Interviewer: How does a binder cover a site made mostly of beta strands, where greasy side chains mingle with glycines and small polar residues? The target is an FxDxF family PEP-CTERM protein from the Telluria group.

Its sequence: MSAIFSAHADVVHPTVEIALVKSVGTTDQWSAGFGNTINKGSDAWFTDTYIFTPEMAGNFKVNGGVFNIYSSMAQSIVFDSVTVNGVKLKLKSTYDVDLGQGTYSAVLGNTWLSGPLKMVVHGFAGGEAPSFSASYVGTLNVRGIAAVPEPETYAMMVAGLGLVGLMARRRKQSV

The starting 76-residue minibinder: DKVEIERIPPEKIGNMKVASVTYKYDDGTYQLDVYLGPADGPYQPVLKLYLKSYEMVKRLRKRAYEEIDKVVNVNQ

Predicted complex (target, then binder):
């Protein structure tokens, strides 16, 4: 039996490190897959924190999200806040009345970020069910400006794009 | 007291890979485990669903693969 008898709203889980893996056949794409299963505790509110390693240099474009699929409230997770580096993900839900199934999700569209990537997931698992087991899936996709981890390459690309924009205002890119 | 009855081998969805395993319990209910990871790396269980019928297993597996595809692909 837990020694905690207060009506706390959150179970704060230990921070998890997730390794980013470079996609074969690309020079600048990395990805991670993760998730958790929340079982009945003293309260169904939880916080999961993920740190994505290694820390990547420069600015990079990030998308991804988390989602839960449920066929009963005991398998559901309602996300009330999901962030990546403090950027709030857009919360969504669907329900199919014919199938009795639903989803709750939080989605990050392409967003420029830098520094260590950290996702914080806050949600409510299991509805009001007295016994529950609810899972969610997370993915993160990271795209850098250059496959070579050298700041000079990034700086030259930015300078080049700025120069082209000033001179020509082209819609098509040249090699 | 569960028995593995089906294993879907890893398949690529964008830069990720997805696999699943279905178990059947003695009471006639099912467990669907979905695994996810980078296509060129390890994968791990990410979803665990307890379902009343094999028809539900098929439907929720399809839905899970579709939801993963949505999040993985940068479609406009």
């Amino acid at each position: 039996m837990s020694a905690i008898f207060s009506a706390h709203a959150d179970v704060v889980h230990p921070t998890v490190e997730i390794a980013l893996v470079k996609s074969v056949g690309t020079t600048d794409q990395w990805s991670a897959g993760f998730g958790n299963t929340i079982n009945k505790g003293s309260d169904a509110w939880f916080t999961d924190t993920y740190i994505f390693t290694p820390e990547m240099a420069g600015n990079f474009k990030v998308n991804g999200g988390v989602f839960n699929i449920y066929s009963s409230m005991a398998q559901s997770i309602v996300f009330d806040s999901v962030t990546v580096n403090g950027v709030k993900l857009k919360l969504k839900s669907t329900y199919d009345v014919d199938l009795g199934q639903g989803t709750y999700s939080a989605v990050l569209g392409n967003t420029w970020l830098s520094g260590p990537l950290k996702m914080v997931v806050h949600g409510f698992a299991g509805g009001e069910a007295p016994s529950f087991s609810a899972s969610y899936v997370g993915t993160l996709n990271v795209r850098g400006i250059a496959a070579v981890p050298e700041p000079e390459t990034y700086a030259m690309m930015v300078a080049g794009l700025g120069l082209v924009g000033l001179m020509a205002r082209r819609r098509k890119q040249s090699v | 007291d569960k028995v593995e009855i089906e294993r879907i081998p890893p398949e690529k969805i964008g830069n990720m890979k997805v696999a699943s395993v279905t178990y059947k319990y003695d009471d006639g209910t099912y467990q669907l485990d979905v695994y996810l990871g980078p296509a060129d790396g390890p994968y791990q269980p990410v979803l665990k669903l307890y379902l009343k019928s094999y028809e539900m297993v098929k439907r929720l597996r399809k839905r899970a693969y579709e939801e993963i595809d949505k999040v993985v692909n940068v479609n406009q």

Designer: All structures and outcomes here are computed, with no experimental support. Each candidate is compared with the template, the best design so far. Substituted residues are the binder's; those they touch are the target's.

Interviewer: Helix residue L60 touches Q101, and R63 touches I69 and T103. Is predicted binding lower or higher after L60S and R63V?

Designer: Lower. S60 hydrogen-bonds to Q101, but V63 loses T103. Shorter side chains probably cover less surface.

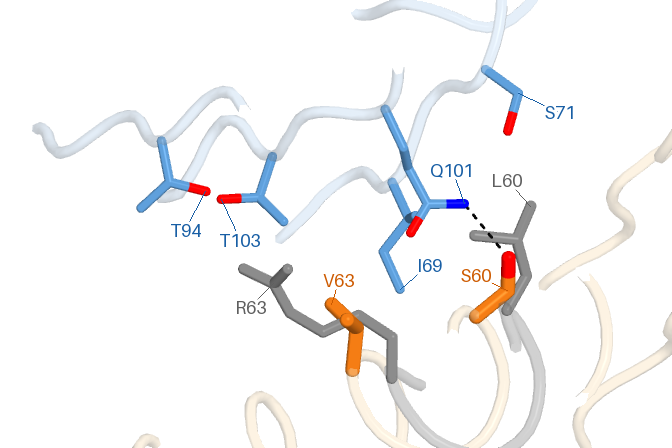
L60S and R63V near target I69, Q101 and T103, with old side chains gray, new ones orange and target residues blue. These views use one predicted model apiece and draw its polar contacts as dashes; the text follows the consensus of the predictions, so the two can differ.

Interviewer: Loop residue D40 hydrogen-bonds to V24's backbone, G41 grazes V21, and strand residue L51 grazes S71 and Q75. Is the D40E, G41S, L51M variant a poorer predicted binder?

Designer: Yes, poorer. S41 meets V21, but M51 loses contact and E40 drops the hydrogen bond, perhaps being too long.

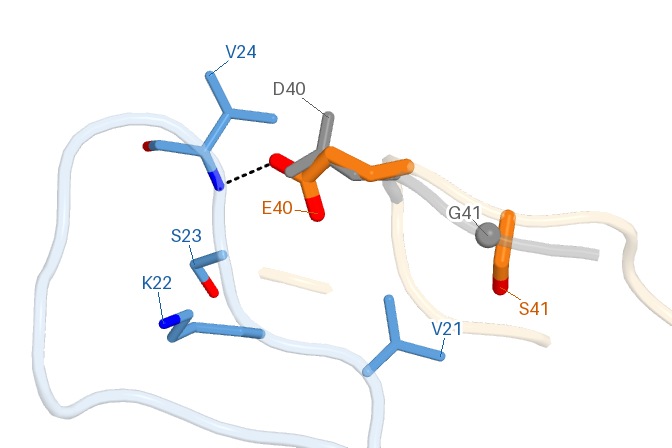
D40E and G41S near target V21 and V24.

Interviewer: Loop residue N15 hydrogen-bonds to N141; strand residue P38 rests against V21. Is N15D with P38R predicted to bind more strongly?

Designer: No, far more weakly. No reliable pose emerges, so contacts cannot explain it.

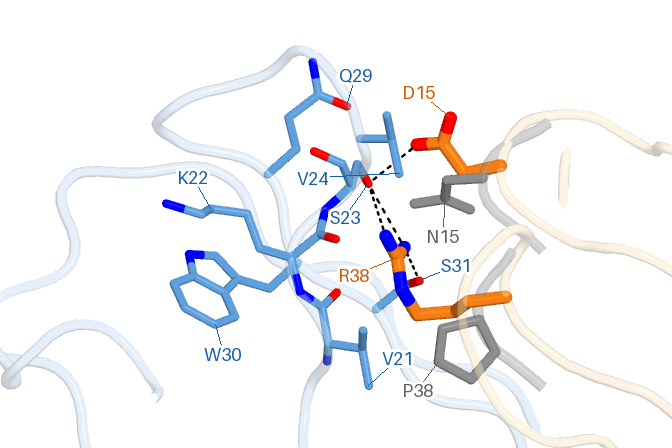
N15D and P38R near target V21 and S23.

Interviewer: Now N15D accompanies E67Y, where the helix glutamate touches F67, I69 and T103. Beneficial, detrimental or neutral?

Designer: Strongly detrimental, as predicted here. D15 bonds to S23 instead of N141, and Y67 trades I69 and T103 for S105. Either shift could be responsible.

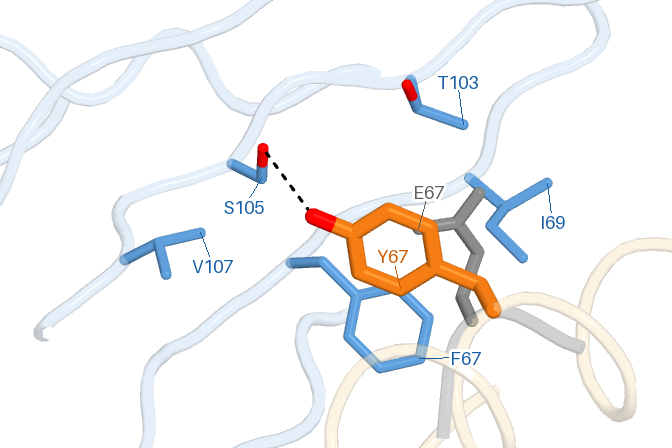
E67Y near target F67, I69 and S105.

Interviewer: Strand residue M16 touches T139. Evaluate M16F: better, worse or equivalent?

Designer: A better predicted binder, and the new template. F16 keeps T139 and adds S31, A32 and N141. A broad ring probably covers these small residues well.

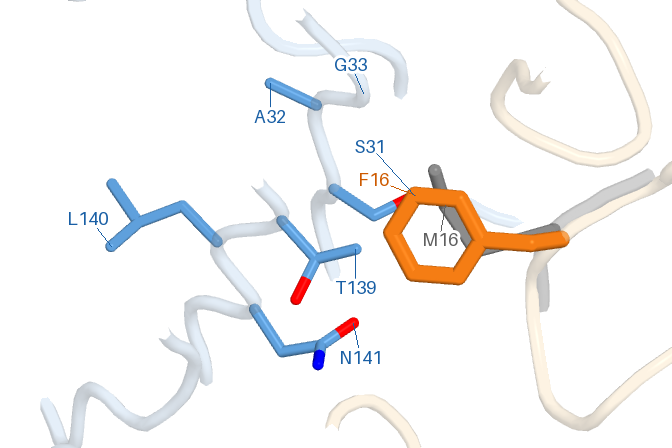
M16F near target S31, A32, T139 and N141.

Interviewer: P9 has no stable contact, L60 touches Q101, and helix residue V71 lies over G64 and G65. How do P9E, L60M and V71I change predicted binding?

Designer: They boost it, and all enter the template. E9 stays uninvolved, M60 adds I69, Y70 and S71, and I71 adds V66, F67 and T139. Extra nonpolar reach likely helps, though no substitution is isolated.

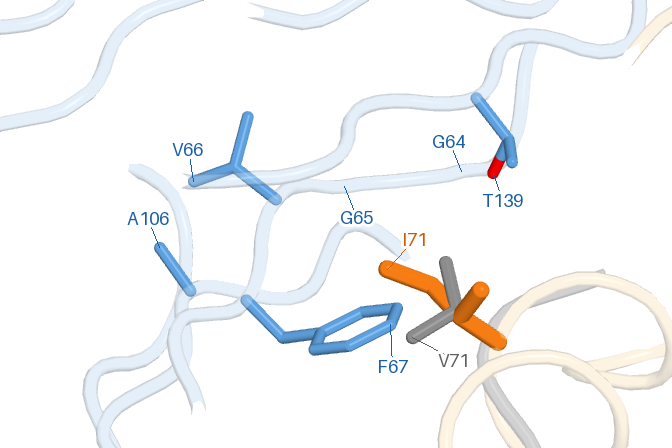
V71I near target G64, G65, F67 and T139.

Interviewer: On the helix, A64 skims F67 and I69, while I68 touches F67. Lower or higher after A64V and I68K?

Designer: Predicted binding is much lower. V64 meets I69, which the binder's L47 and L49 lose, and K68 sits against F67. Crowding or charge on this greasy patch may be the cost.

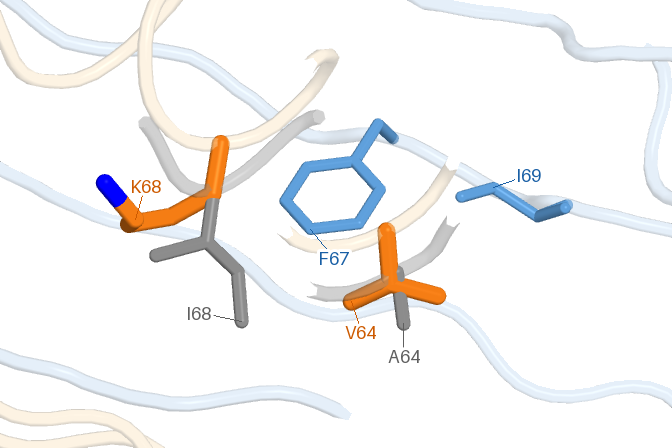
A64V and I68K near target F67 and I69.

Interviewer: E11 has no lasting contact; F16 spans S31, A32, T139 and N141. Is E11K with F16K a poorer binder?

Designer: Yes, in the prediction. K11 remains uninvolved; K16 hydrogen-bonds to N141 but loses T139, probably a poor trade for the ring.

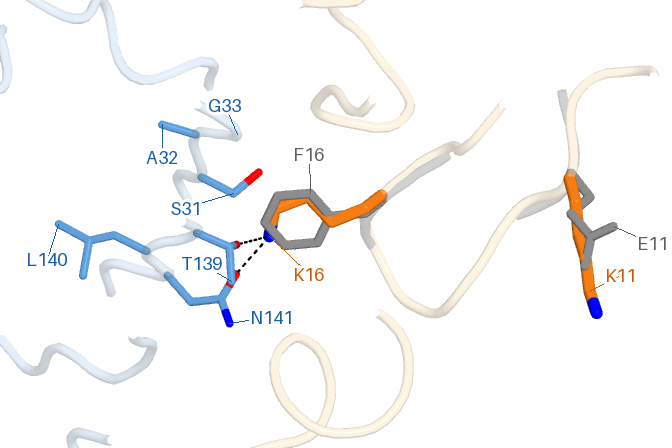
E11K and F16K, with target S31, T139 and N141.

Interviewer: L51 only brushes S71 and Q75. Is L51Y predicted to bind more strongly?

Designer: No, far more weakly. Y51 still only brushes them, while the binder's L47 loses I69 and L49 loses Q75. The ring may displace its strand.

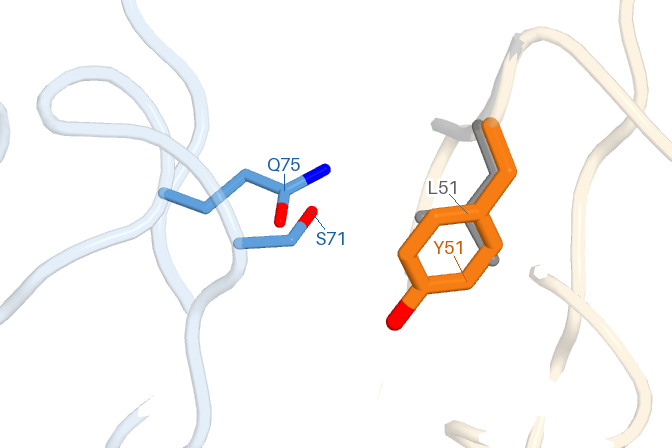
L51Y near target S71 and Q75.

Interviewer: Strand residue L47 touches I69, S135 and V137, L51 is marginal, and E67 meets F67 and T103. Which label fits L47V, L51A and E67H?

Designer: Markedly detrimental to predicted binding. H67 keeps its partners, A51 loses contact, and V47 retains only V137, suggesting leucine's reach matters.

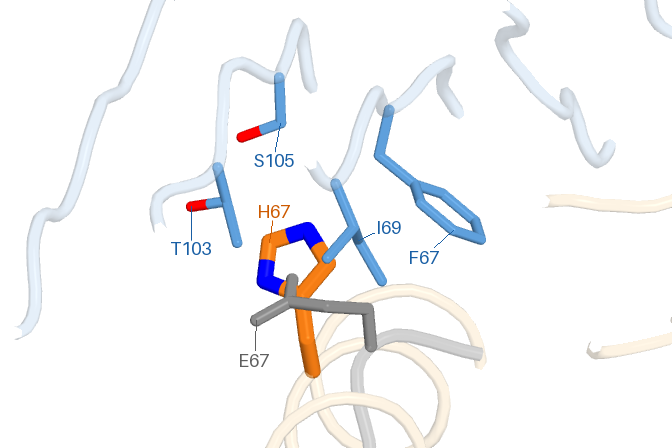
E67H near target F67 and T103.

Interviewer: P38 sits against V21 and S31. Is P38L better, worse or equivalent?

Designer: A worse predicted binder. L38 adds A32, but the binder's D40 loses V24 and N15 exchanges N141 for S23. Proline may hold the neighbouring loop in place.

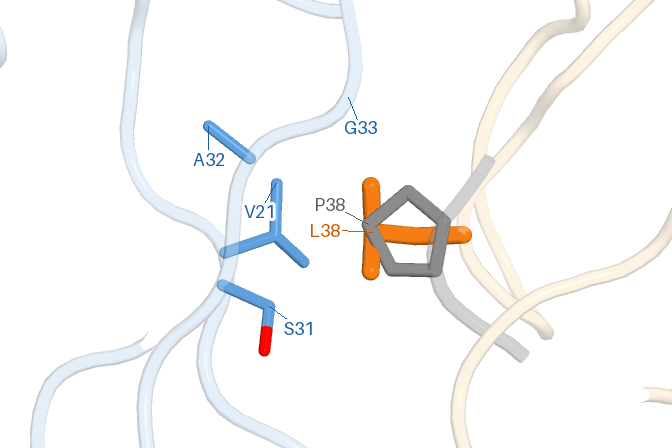
P38L near target V21, S31 and A32.

Interviewer: F16 covers the patch around T139, strand residue V46 touches F34 and V137, and R63 touches T103 and hydrogen-bonds to T94. What do F16V, V46F and R63N do?

Designer: They sharply erode predicted binding. N63 of the binder bonds to Q101, but V16 and F46 make only glancing contact. Plausibly one is too small and the other too bulky.

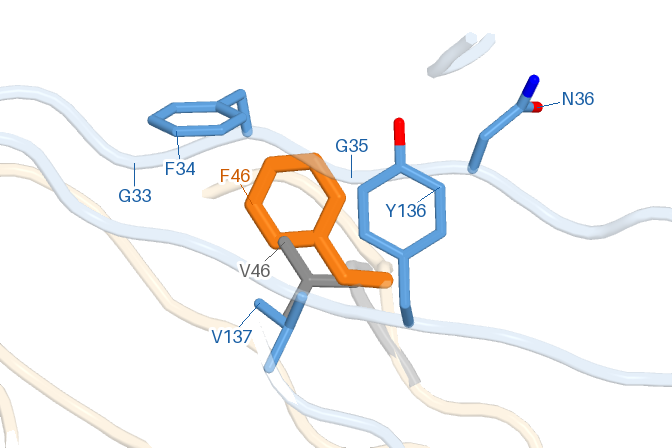
V46F near target F34 and V137, with the old binder overlaid on the new pose.

Interviewer: Strand residue L49 touches I69 and Q75; M60 spans I69, Y70, S71 and Q101. Lower or higher after L49N and M60W?

Designer: Much lower predicted binding. N49 scarcely makes contact and W60 keeps only I69. Flexible nonpolar chains seem to fit better.

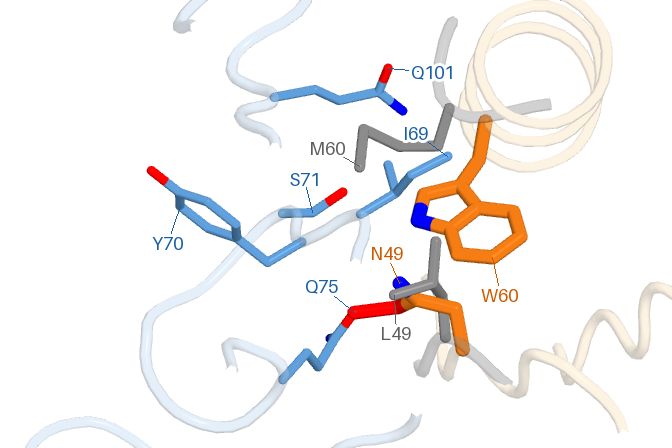
L49N and M60W near target I69, Q75 and Q101.

Interviewer: I13 has no stable partner; helix residue R59 touches L99. Is I13F with R59K a poorer binder?

Designer: No, it is predicted to be equivalent, and the template stays. F13 remains uninvolved and K59 skims L99 and Q101, suggesting a tolerant edge.

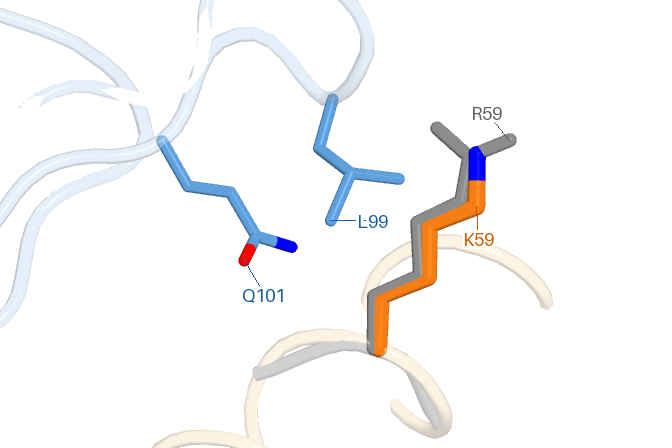
R59K near target L99 and Q101.

Interviewer: Y50 touches S133 and its backbone bonds to Q75, A64 skims F67 and I69, and loop residue N75 meets G109 and N110. Are Y50N, A64L and N75Q predicted to strengthen binding?

Designer: No, it appears far weaker. The binder's Q75 bonds to N63 and N141, and L64 presses on F67 and I69, but N50 loses the backbone bond. The binder's L47 again loses I69, hinting at crowding from position 64.

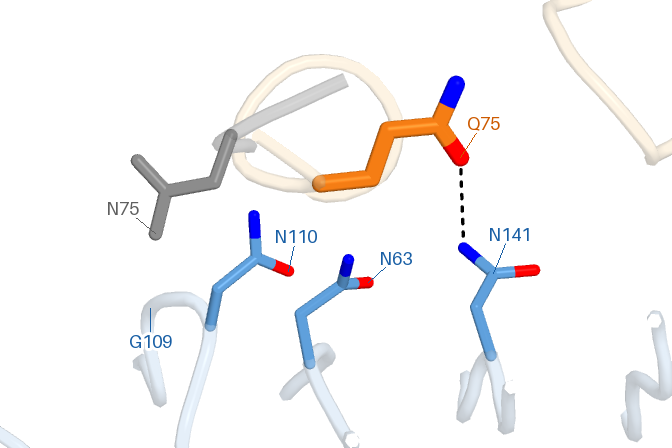
N75Q near target N63, N110 and N141.

Interviewer: N15 bonds to N141, and D40 to V24's backbone. Which label fits N15D with D40V?

Designer: Strongly detrimental in the prediction. Both bonds vanish, though V40 still touches V24. Aspartate lacks asparagine's donor group and valine's side chain cannot hydrogen-bond, which may explain it.

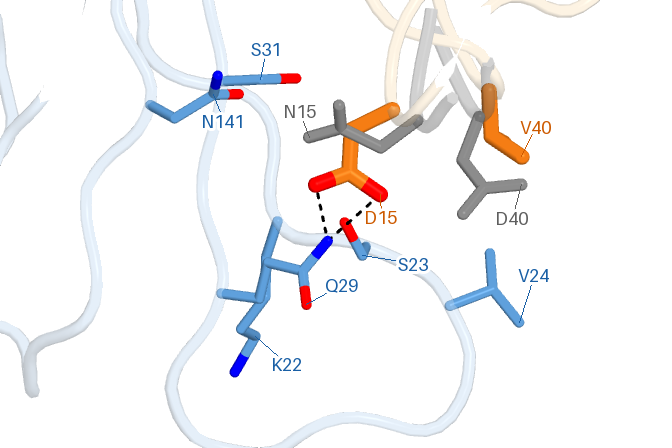
N15D and D40V near target V24 and N141.

Interviewer: Strand residues V18 and P45 have no stable target contact. Evaluate V18A with P45A.

Designer: A better predicted binder, which becomes the template. A18 stays uninvolved, A45 takes over F34 and V137 from the binder's V46, and the binder's Q44 bonds to A19's backbone. Removing proline may let the strand reseat, though V18A could contribute.

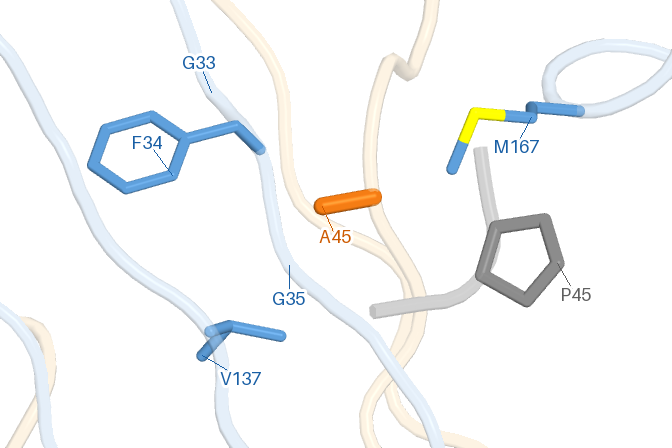
P45A near target F34 and V137, with the old binder overlaid on the new pose.

Interviewer: Strand residue Y35 also lacks a steady partner. How does Y35M change predicted binding?

Designer: It leaves it as is, so the template stays. M35 also makes no stable contact, presumably why little changes.

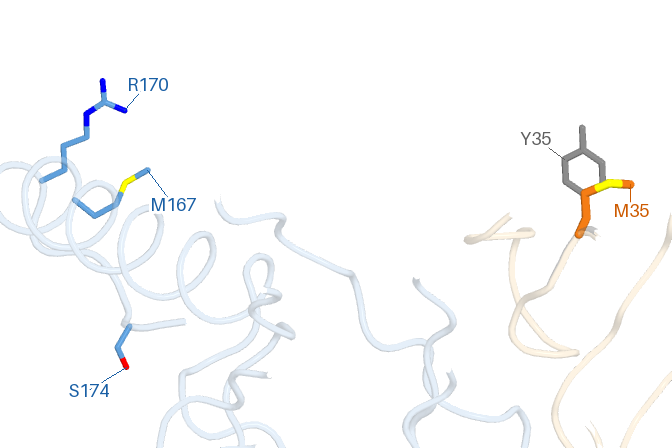
Y35M with target M167, R170 and S174.

Interviewer: Which design is best overall?

Designer: The one carrying P9E, M16F, V18A, P45A, L60M and V71I, predicted to bind far better than the start.

Its sequence: DKVEIERIEPEKIGNFKAASVTYKYDDGTYQLDVYLGPADGPYQAVLKLYLKSYEMVKRMRKRAYEEIDKIVNVNQ

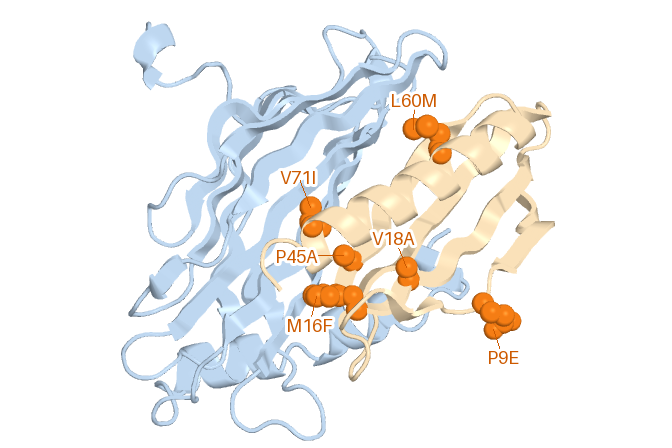
The final complex, target pale blue and binder pale orange, with side chains that differ from the start as orange spheres.

Interviewer: What does this target want from a binder?

Designer: The predictions favor nonpolar cover over the target's F67, I69 and V137, supplied by the binder's L47, L49, M60, I68 and I71, with small A45 against F34. They favor a ring at binder position 16 over S31, A32 and T139, and proline at 38. Polar anchors complete the interface: binder N15 to N141, D40 to V24's backbone, and the K48 and Y50 backbones to S135 and Q75.

They disfavor tyrosine at binder position 51 and leucine at 38. Less certainly, since these came with other substitutions, avoid aspartate at 15, bulk at 46 or 64, tryptophan at 60, shortening L47, and polar residues at 49 or 68.